# Changing a minibinder against a YggL family protein

The target is a YggL family protein from unclassified Roseateles.

Target sequence: MKQNPPQARQRSRRQRKKLRIGEFQELAFDVHATLKAELDDAAQERFIDELLLQLILPRGLDFGGGASGGFVAKLGRGSATEADREAVAAWFRARSEVAAVTVSPLQDAWHDGTQYVLTPQA

Starting binder sequence: EERERDLFLDLDGPYILTLPDGSEVDVRVTVRREGDVVELRIYRDGKLIETLLSKISSIVVEENIVYIPFARPGGRKFILRIPFNWEKLQ

The two are predicted to dock like this:
Amino acid sequence: MKQNPPQARQRSRRQRKKLRIGEFQELAFDVHATLKAELDDAAQERFIDELLLQLILPRGLDFGGGASGGFVAKLGRGSATEADREAVAAWFRARSEVAAVTVSPLQDAWHDGTQYVLTPQA
Amino acid sequence: EERERDLFLDLDGPYILTLPDGSEVDVRVTVRREGDVVELRIYRDGKLIETLLSKISSIVVEENIVYIPFARPGGRKFILRIPFNWEKLQ
């Protein structure tokens, strides 16, 4: 049985802004990279350092993932942009370690996702 | 002002986390002033498997607990909860 969810209540502008929906939606994207070979531990650490220092932090972006790619969003409020997608793809493509790279279309950064609370061991 | 800076310096270091599935991972927290972020690097069997960032301005301190929210691939979030004793900063 197929049923569209009912149109829920119409939310106010303030509610849409707090929930980051409608005109306040924040967009992000994924990057996926195929490496030419497995990186040793030191090379992996350097790759991530350079990714953060050369690309992610200077553009005010957020990142989660590893050398094979990950999630890219705007750091703080706002959306990642098409220019960010192009810059990320270009940065990975220029790396000698990378055989291929793709970036996803812009997609919603905010989901009704599960939050985990993690506490370090004493 | 100086206590906040000392707090951020005290966050640096290695931790062992127990994930929701019960497995343990080694993590390293690093405060990076260059982008005003806290970086979390997650290791399994000594190998770096994931790096996450959190904006320092997103950190919440309530009583003796520091809460650091991290984004995950796919838009999910998790919160790293670090118990902290303010009296040790005297």
């Amino acid at each position: 049985m197929k049923q569209n969810p009912p149109q829920a209540r119409q939310r106010s502008r303030r509610q849409r802004k707090k929930l980051r929906i409608g005109e306040f939606q924040e967009l992000a994207f994924d990057v996926h990279a195929t490496l030419k070979a497995e990186l040793d531990d030191a090379a992996q650490e350097r790759f991530i350092d350079e990714l953060l220092l050369q690309l992610i932090l200077p553009r005010g972006l957020d990142f989660g993932g590893g050398a094979s790619g990950g999630f890219v969003a705007k750091l703080g409020r706002g959306s990642a942009t098409e220019a960010d997608r192009e810059a990320v793809a270009a940065w990975f493509r220029a790396r000698s370690e990378v055989a291929a790279v793709t970036v996803s279309p812009l997609q919603d950064a905010w989901h009704d996702g599960t939050q985990y609370v993690l506490t370090p061991q004493a | 002002e100086e206590r906040e800076r000392d707090l951020f310096l005290d966050l640096d270091g290695p931790y062992i986390l127990t994930l929701p599935d019960g497995s343990e991972v080694d993590v390293r927290v690093t405060v990076r002033r260059e982008g005003d972020v806290v970086e979390l690097r997650i290791y399994r069997d000594g190998k770096l498997i994931e790096t996450l960032l959190s904006k320092i301005s997103s950190i919440v301190v309530e009583e003796n607990i520091v809460y650091i929210p991290f984004a995950r691939p796919g838009g999910r979030k998790f919160i790293l909860r670090i118990p902290f004793n303010w009296e040790k900063l005297q």

All structures and binding outcomes here are computed predictions, untested by experiment.

## P20K, R72K and R81Y

Q: In the starting binder, our first baseline, P20 rests against target Y116, R72 grazes target F71, and R81 contacts target V117 and pairs backbones with L118. What do P20K, R72K and R81Y do together?

A: Predicted affinity falls sharply. The mutant cannot be placed reliably on the target, so no contact singles out a culprit.

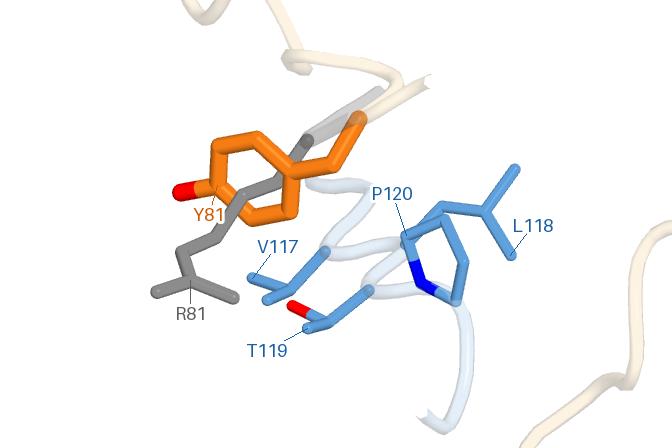
R81Y beside target V117 and L118, with the old side chain gray, the new one orange and target residues blue. Each close-up shows one of several predicted models, with close polar atoms joined by dashes; the text follows the consensus of the predictions, so the two can differ.

## L48H and T51W

Q: Binder L48 contacts target Q44, while T51 touches target I48 and pairs backbones with G65. How do L48H and T51W fare?

A: The mutant underperforms in silico. W51 keeps threonine's contacts, but H48 only brushes target Q44 and loses a backbone hydrogen bond, which may contribute.

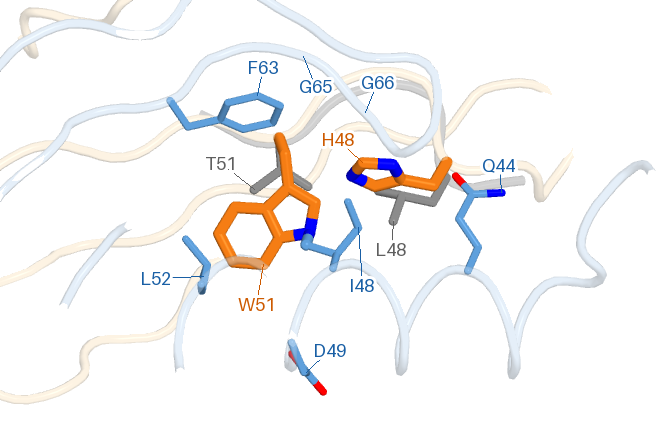
T51W and L48H near target Q44, I48 and G65.

## R41S

Q: Binder R41 forms salt bridges with target E45 and D49 and lies against I48. What follows from R41S?

A: This is a poorer predicted binder. Serine holds no steady contact, suggesting that this acidic helix needs a long, positive side chain opposite it.

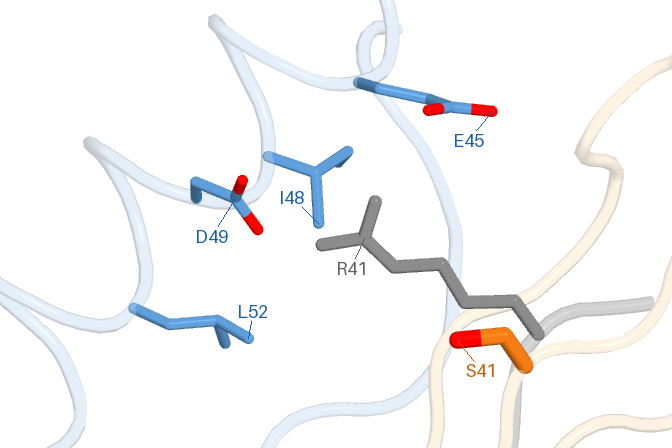
R41S with target E45, I48 and D49.

## A71R

Q: Binder A71 only just reaches target F71. What happens with A71R?

A: Predicted affinity rises, and this becomes the baseline. R71 forms a salt bridge with target D62, lies against F71 and W110, and hydrogen-bonds to the K74 backbone. Arginine probably suits the site because its long stem can cover aromatic rings while its tip reaches the acid.

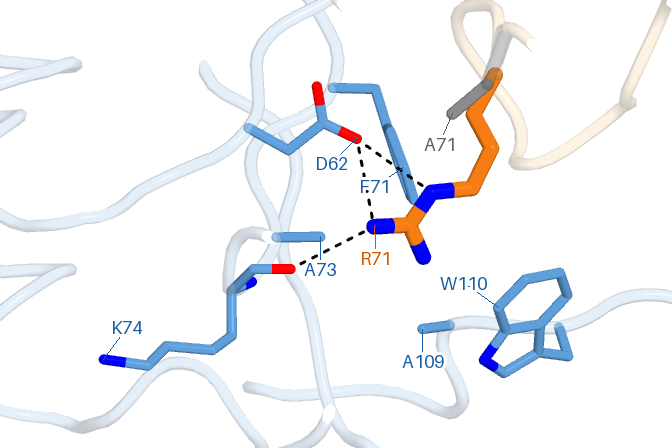
A71R among target D62, F71, K74 and W110.

## R41H and R76F

Q: Binder R41 bridges target E45 and D49, and R76 skims target T114 and Y116. How do R41H and R76F compare?

A: The mutant ranks far lower. F76 settles against target Y116, but H41 has no lasting contact and the binder shifts. Short, mostly neutral histidine probably cannot replace the salt bridges.

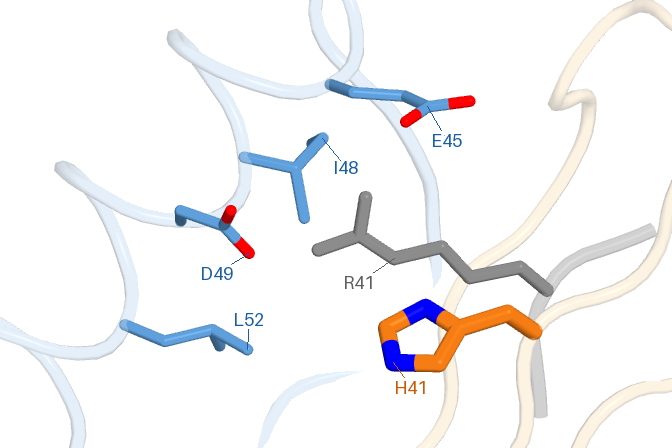
R41H with target E45, I48 and D49.

## L17V and P73L

Q: Binder L17 touches target L118 and P120, and P73 touches target G64 and F71. What about L17V and P73L?

A: The pair is predicted to be very harmful. V17 now meets target Y116 and L118, and L73 meets target D30 and F71. Contacts elsewhere rearrange, including a lost salt bridge from binder R32 to target D49, so the new sizes may disturb the wider fit.

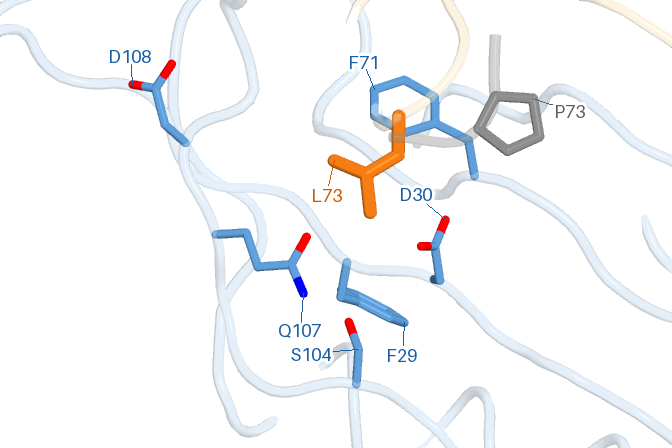
P73L near target D30 and F71, with the old binder overlaid on the new pose.

## P73S and K77R

Q: Binder P73 sits against target G64 and F71, while K77 contacts target W110 and Q115 and pairs backbones with Y116. Where do P73S and K77R lead?

A: The mutant outperforms the baseline in silico and replaces it. S73 only grazes target D30 and F71, and R77 keeps target W110. These sparser contacts do not explain the gain.

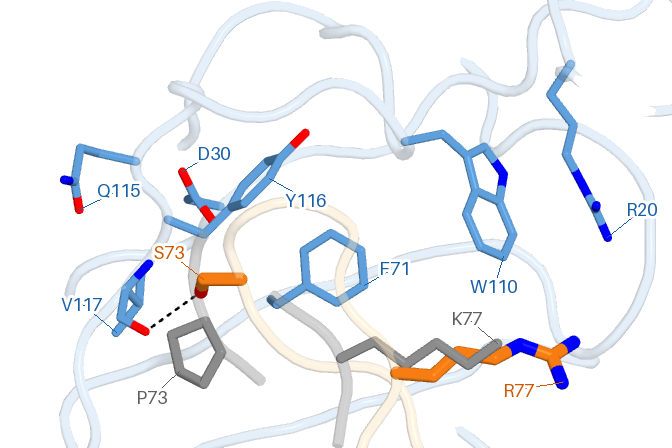
K77R and P73S with target D30, F71, W110 and Q115.

## E50L

Q: Binder E50 lies against target G65. What does E50L do?

A: Predicted affinity falls. Leucine touches the same glycine, so the local contacts offer no clear reason.

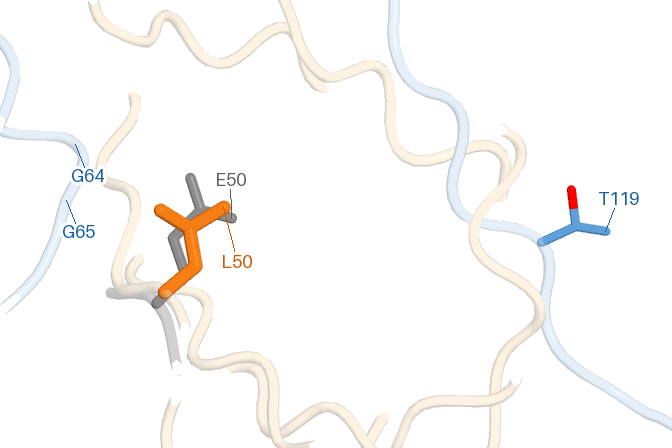
E50L beside target G64 and G65.

## Y15F and L52A

Q: Binder Y15 has no stable contact in this baseline, and binder L52 covers target G64. How do Y15F and L52A rank?

A: They rank far lower. F15 reaches target L118 through Q121, but A52 scarcely meets target F63 and G64. Losing leucine's cover over that strand may be costly, though the changes cannot be separated.

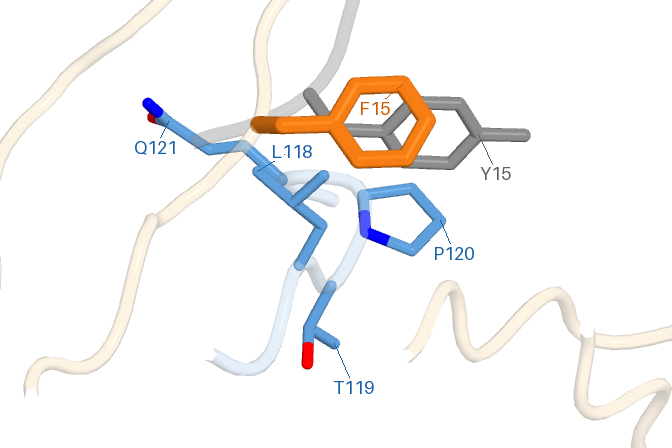
Y15F near target L118 through Q121, with the old binder overlaid on the new pose.

## E39I and R81E

Q: Binder E39 touches target L52 and sits near the like-charged D49, while binder R81 currently lacks a steady partner. What comes of E39I and R81E?

A: The result is a much poorer predicted binder. E81 engages target V117 and L118, but I39 loses contact. The binder shifts and its R41 lets go of target E45 and I48, which may outweigh any relief from repulsion.

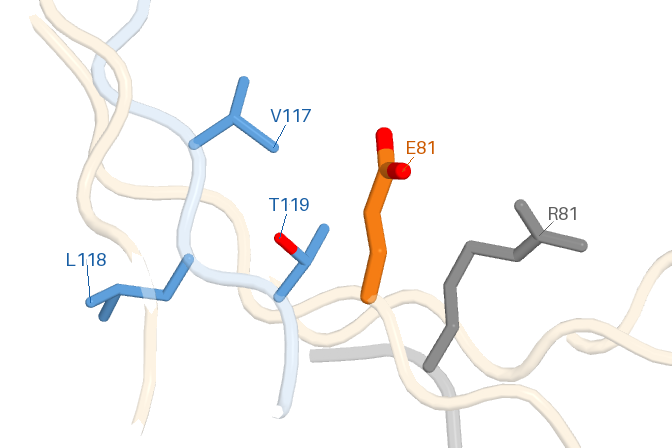
R81E beside target V117 and L118.

## K55Y and R77E

Q: Binder K55 leans on target L75, and R77 on target W110. What is the effect of K55Y and R77E?

A: Predicted affinity falls steeply. Y55 contacts target L75 and G76, while E77 pairs backbones with target T114 and Y116 but leaves W110. Glutamate is plausibly a worse partner for tryptophan than a positive side chain, although the tyrosine could also matter.

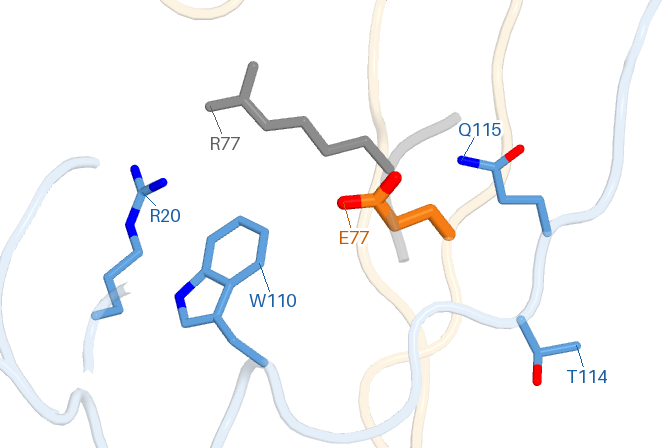
R77E with target R20, W110 and T114.

## R41H, S54L and R72I

Q: Binder R41 pairs with target E45 and D49, binder S54 has no steady partner, and R72 brushes target F71. How do R41H, S54L and R72I perform?

A: They underperform badly in silico. None of the new residues holds a contact, and the binder moves. The lost salt bridges are again a likely contributor.

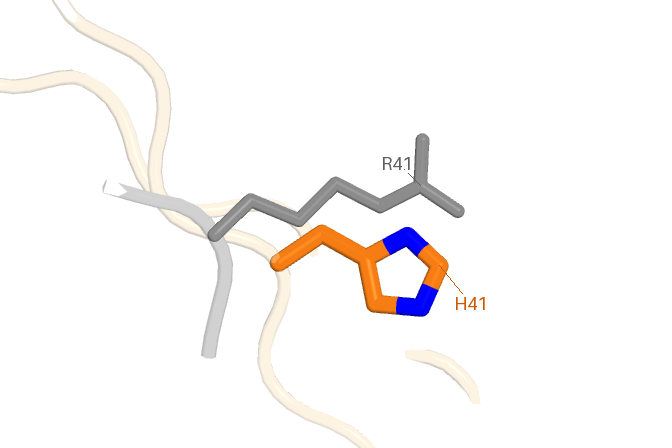
R41H with the old binder overlaid on the new pose and no target residue close enough to draw.

## R32S and E50G

Q: Binder R32 lightly touches target L53 and L57, and E50 meets target G65. What happens with R32S and E50G?

A: The mutant ranks lower. S32 loses contact, G50 hardly reaches target G65, and the pose shifts. Flexible glycine may loosen the binder's strand.

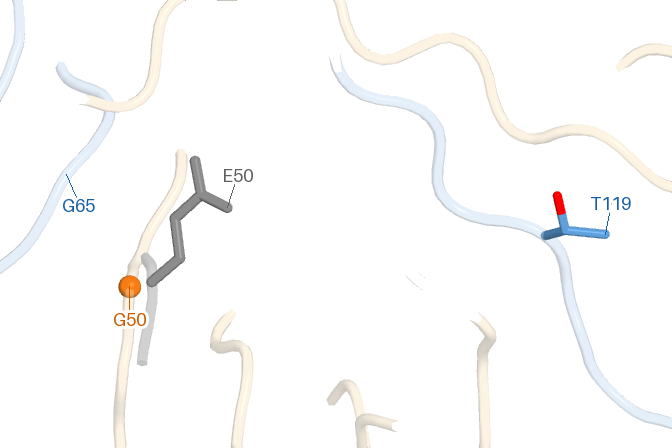
E50G near target G65 and T119.

## I79V

Q: Binder I79 has no persistent contact in this baseline. What does trimming it with I79V do?

A: The change is predicted to be harmless, and the baseline stays. V79 touches target Q115 and pairs backbones with Y116 and L118. Both side chains favor strands, so either probably serves.

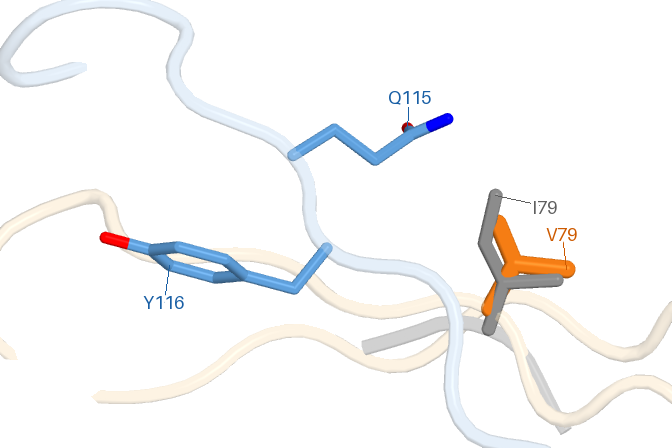
I79V beside target Q115 and Y116.

## Y43F, K47Y and R76E

Q: Binder Y43 hydrogen-bonds to target E45, K47 grazes target E38 and D41, and R76 forms a salt bridge with target D112. How do Y43F, K47Y and R76E fare?

A: This is a better predicted binder and becomes the baseline. F43 still touches target E45, and Y47 hydrogen-bonds to target Q44. E76 contacts target T114 and Y116 and pairs backbones with D112 despite their like charges. Binder R28 also gains a salt bridge to target E45. Together these gains may outweigh the bonds given up.

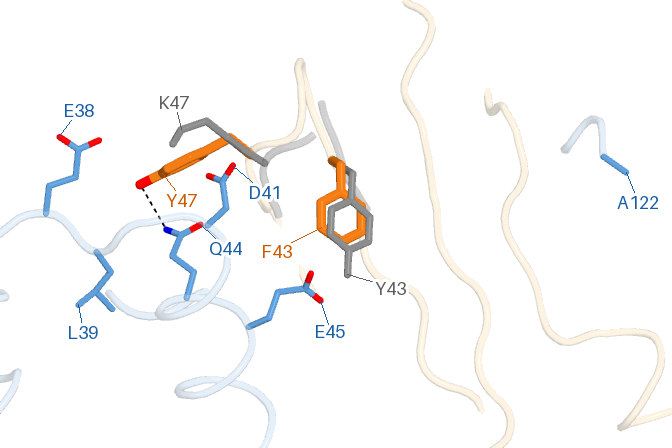
K47Y and Y43F with target E38, D41, Q44 and E45.

## Y15F and L80A

Q: Binder Y15 now lies along target P120, Q121 and A122, and L80 against target L118 and P120. What do Y15F and L80A bring?

A: They are predicted to be very harmful. F15 moves toward target L118 and T119, while A80 keeps only target L118. Reduced hydrophobic packing is a plausible cause, but Y15F is also suspect, since both mutants carrying it rank far lower.

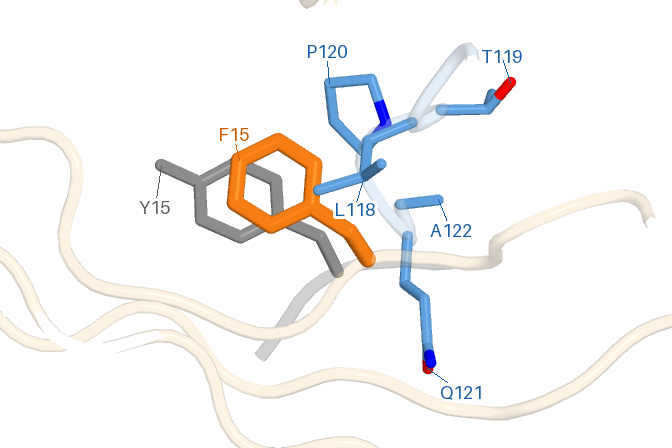
Y15F alongside target L118 through A122.

## Y47K and E76H

Q: Binder Y47 bonds to target Q44, and E76 contacts target D112, T114 and Y116. Where do Y47K and E76H land?

A: The mutant ranks about level and is not carried forward. K47 forms a salt bridge with target E38, and H76 hydrogen-bonds to target T114. One set of polar contacts seems to substitute for another.

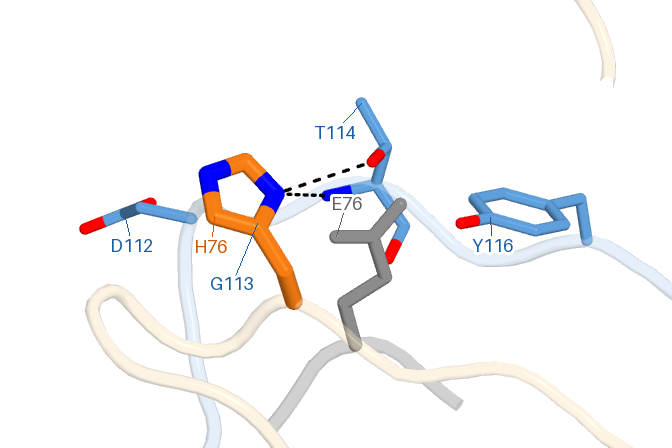
E76H near target D112, G113, T114 and Y116.

## E50F

Q: Binder E50 now only skims target G65. What results from E50F?

A: Predicted affinity falls sharply. F50 presses on target G64 and G65, and the binder adopts a different pose. The ring may not fit the original arrangement; since leucine also ranks lower here, the site may prefer a polar residue.

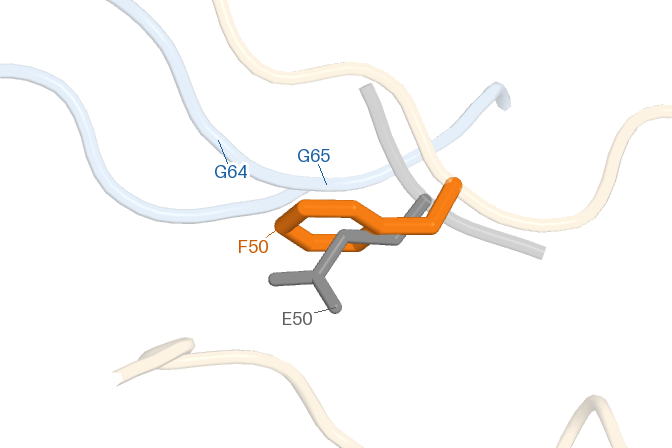
E50F beside target G64 and G65.

## The design with Y43F, K47Y, A71R, P73S, R76E and K77R

The best design carries these six changes. It ranks far higher than the start, and its interface is predicted with confidence.

Final sequence: EERERDLFLDLDGPYILTLPDGSEVDVRVTVRREGDVVELRIFRDGYLIETLLSKISSIVVEENIVYIPFRRSGGERFILRIPFNWEKLQ

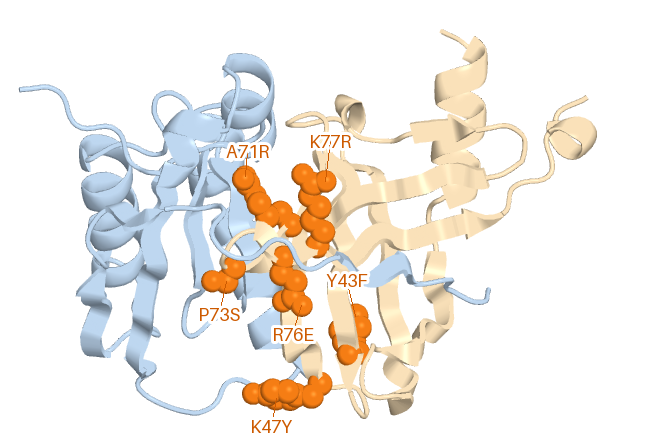
The final complex, with the target pale blue, the binder pale orange and changed side chains as orange spheres.

## What this target wants from a binder

The predictions most clearly favor arginine at binder position 41, facing target E45 and D49, and at position 71, reaching target D62, F71 and W110. A single change supports each.

They also favor backbone pairing from binder positions 77 to 81 with target T114 to L118, flanked by hydrophobic side chains. Combined changes suggest, less firmly, keeping binder Y15, L17, L52 and L80, and a positive residue at 77. Position 79 accepts isoleucine or valine, and positions 47 and 76 tolerate more than one polar combination.

The predictions argue against shortening binder R41 or replacing binder E50 with a hydrophobic residue. Added contacts alone are a poor guide, since several mutants gain them while predicted affinity falls.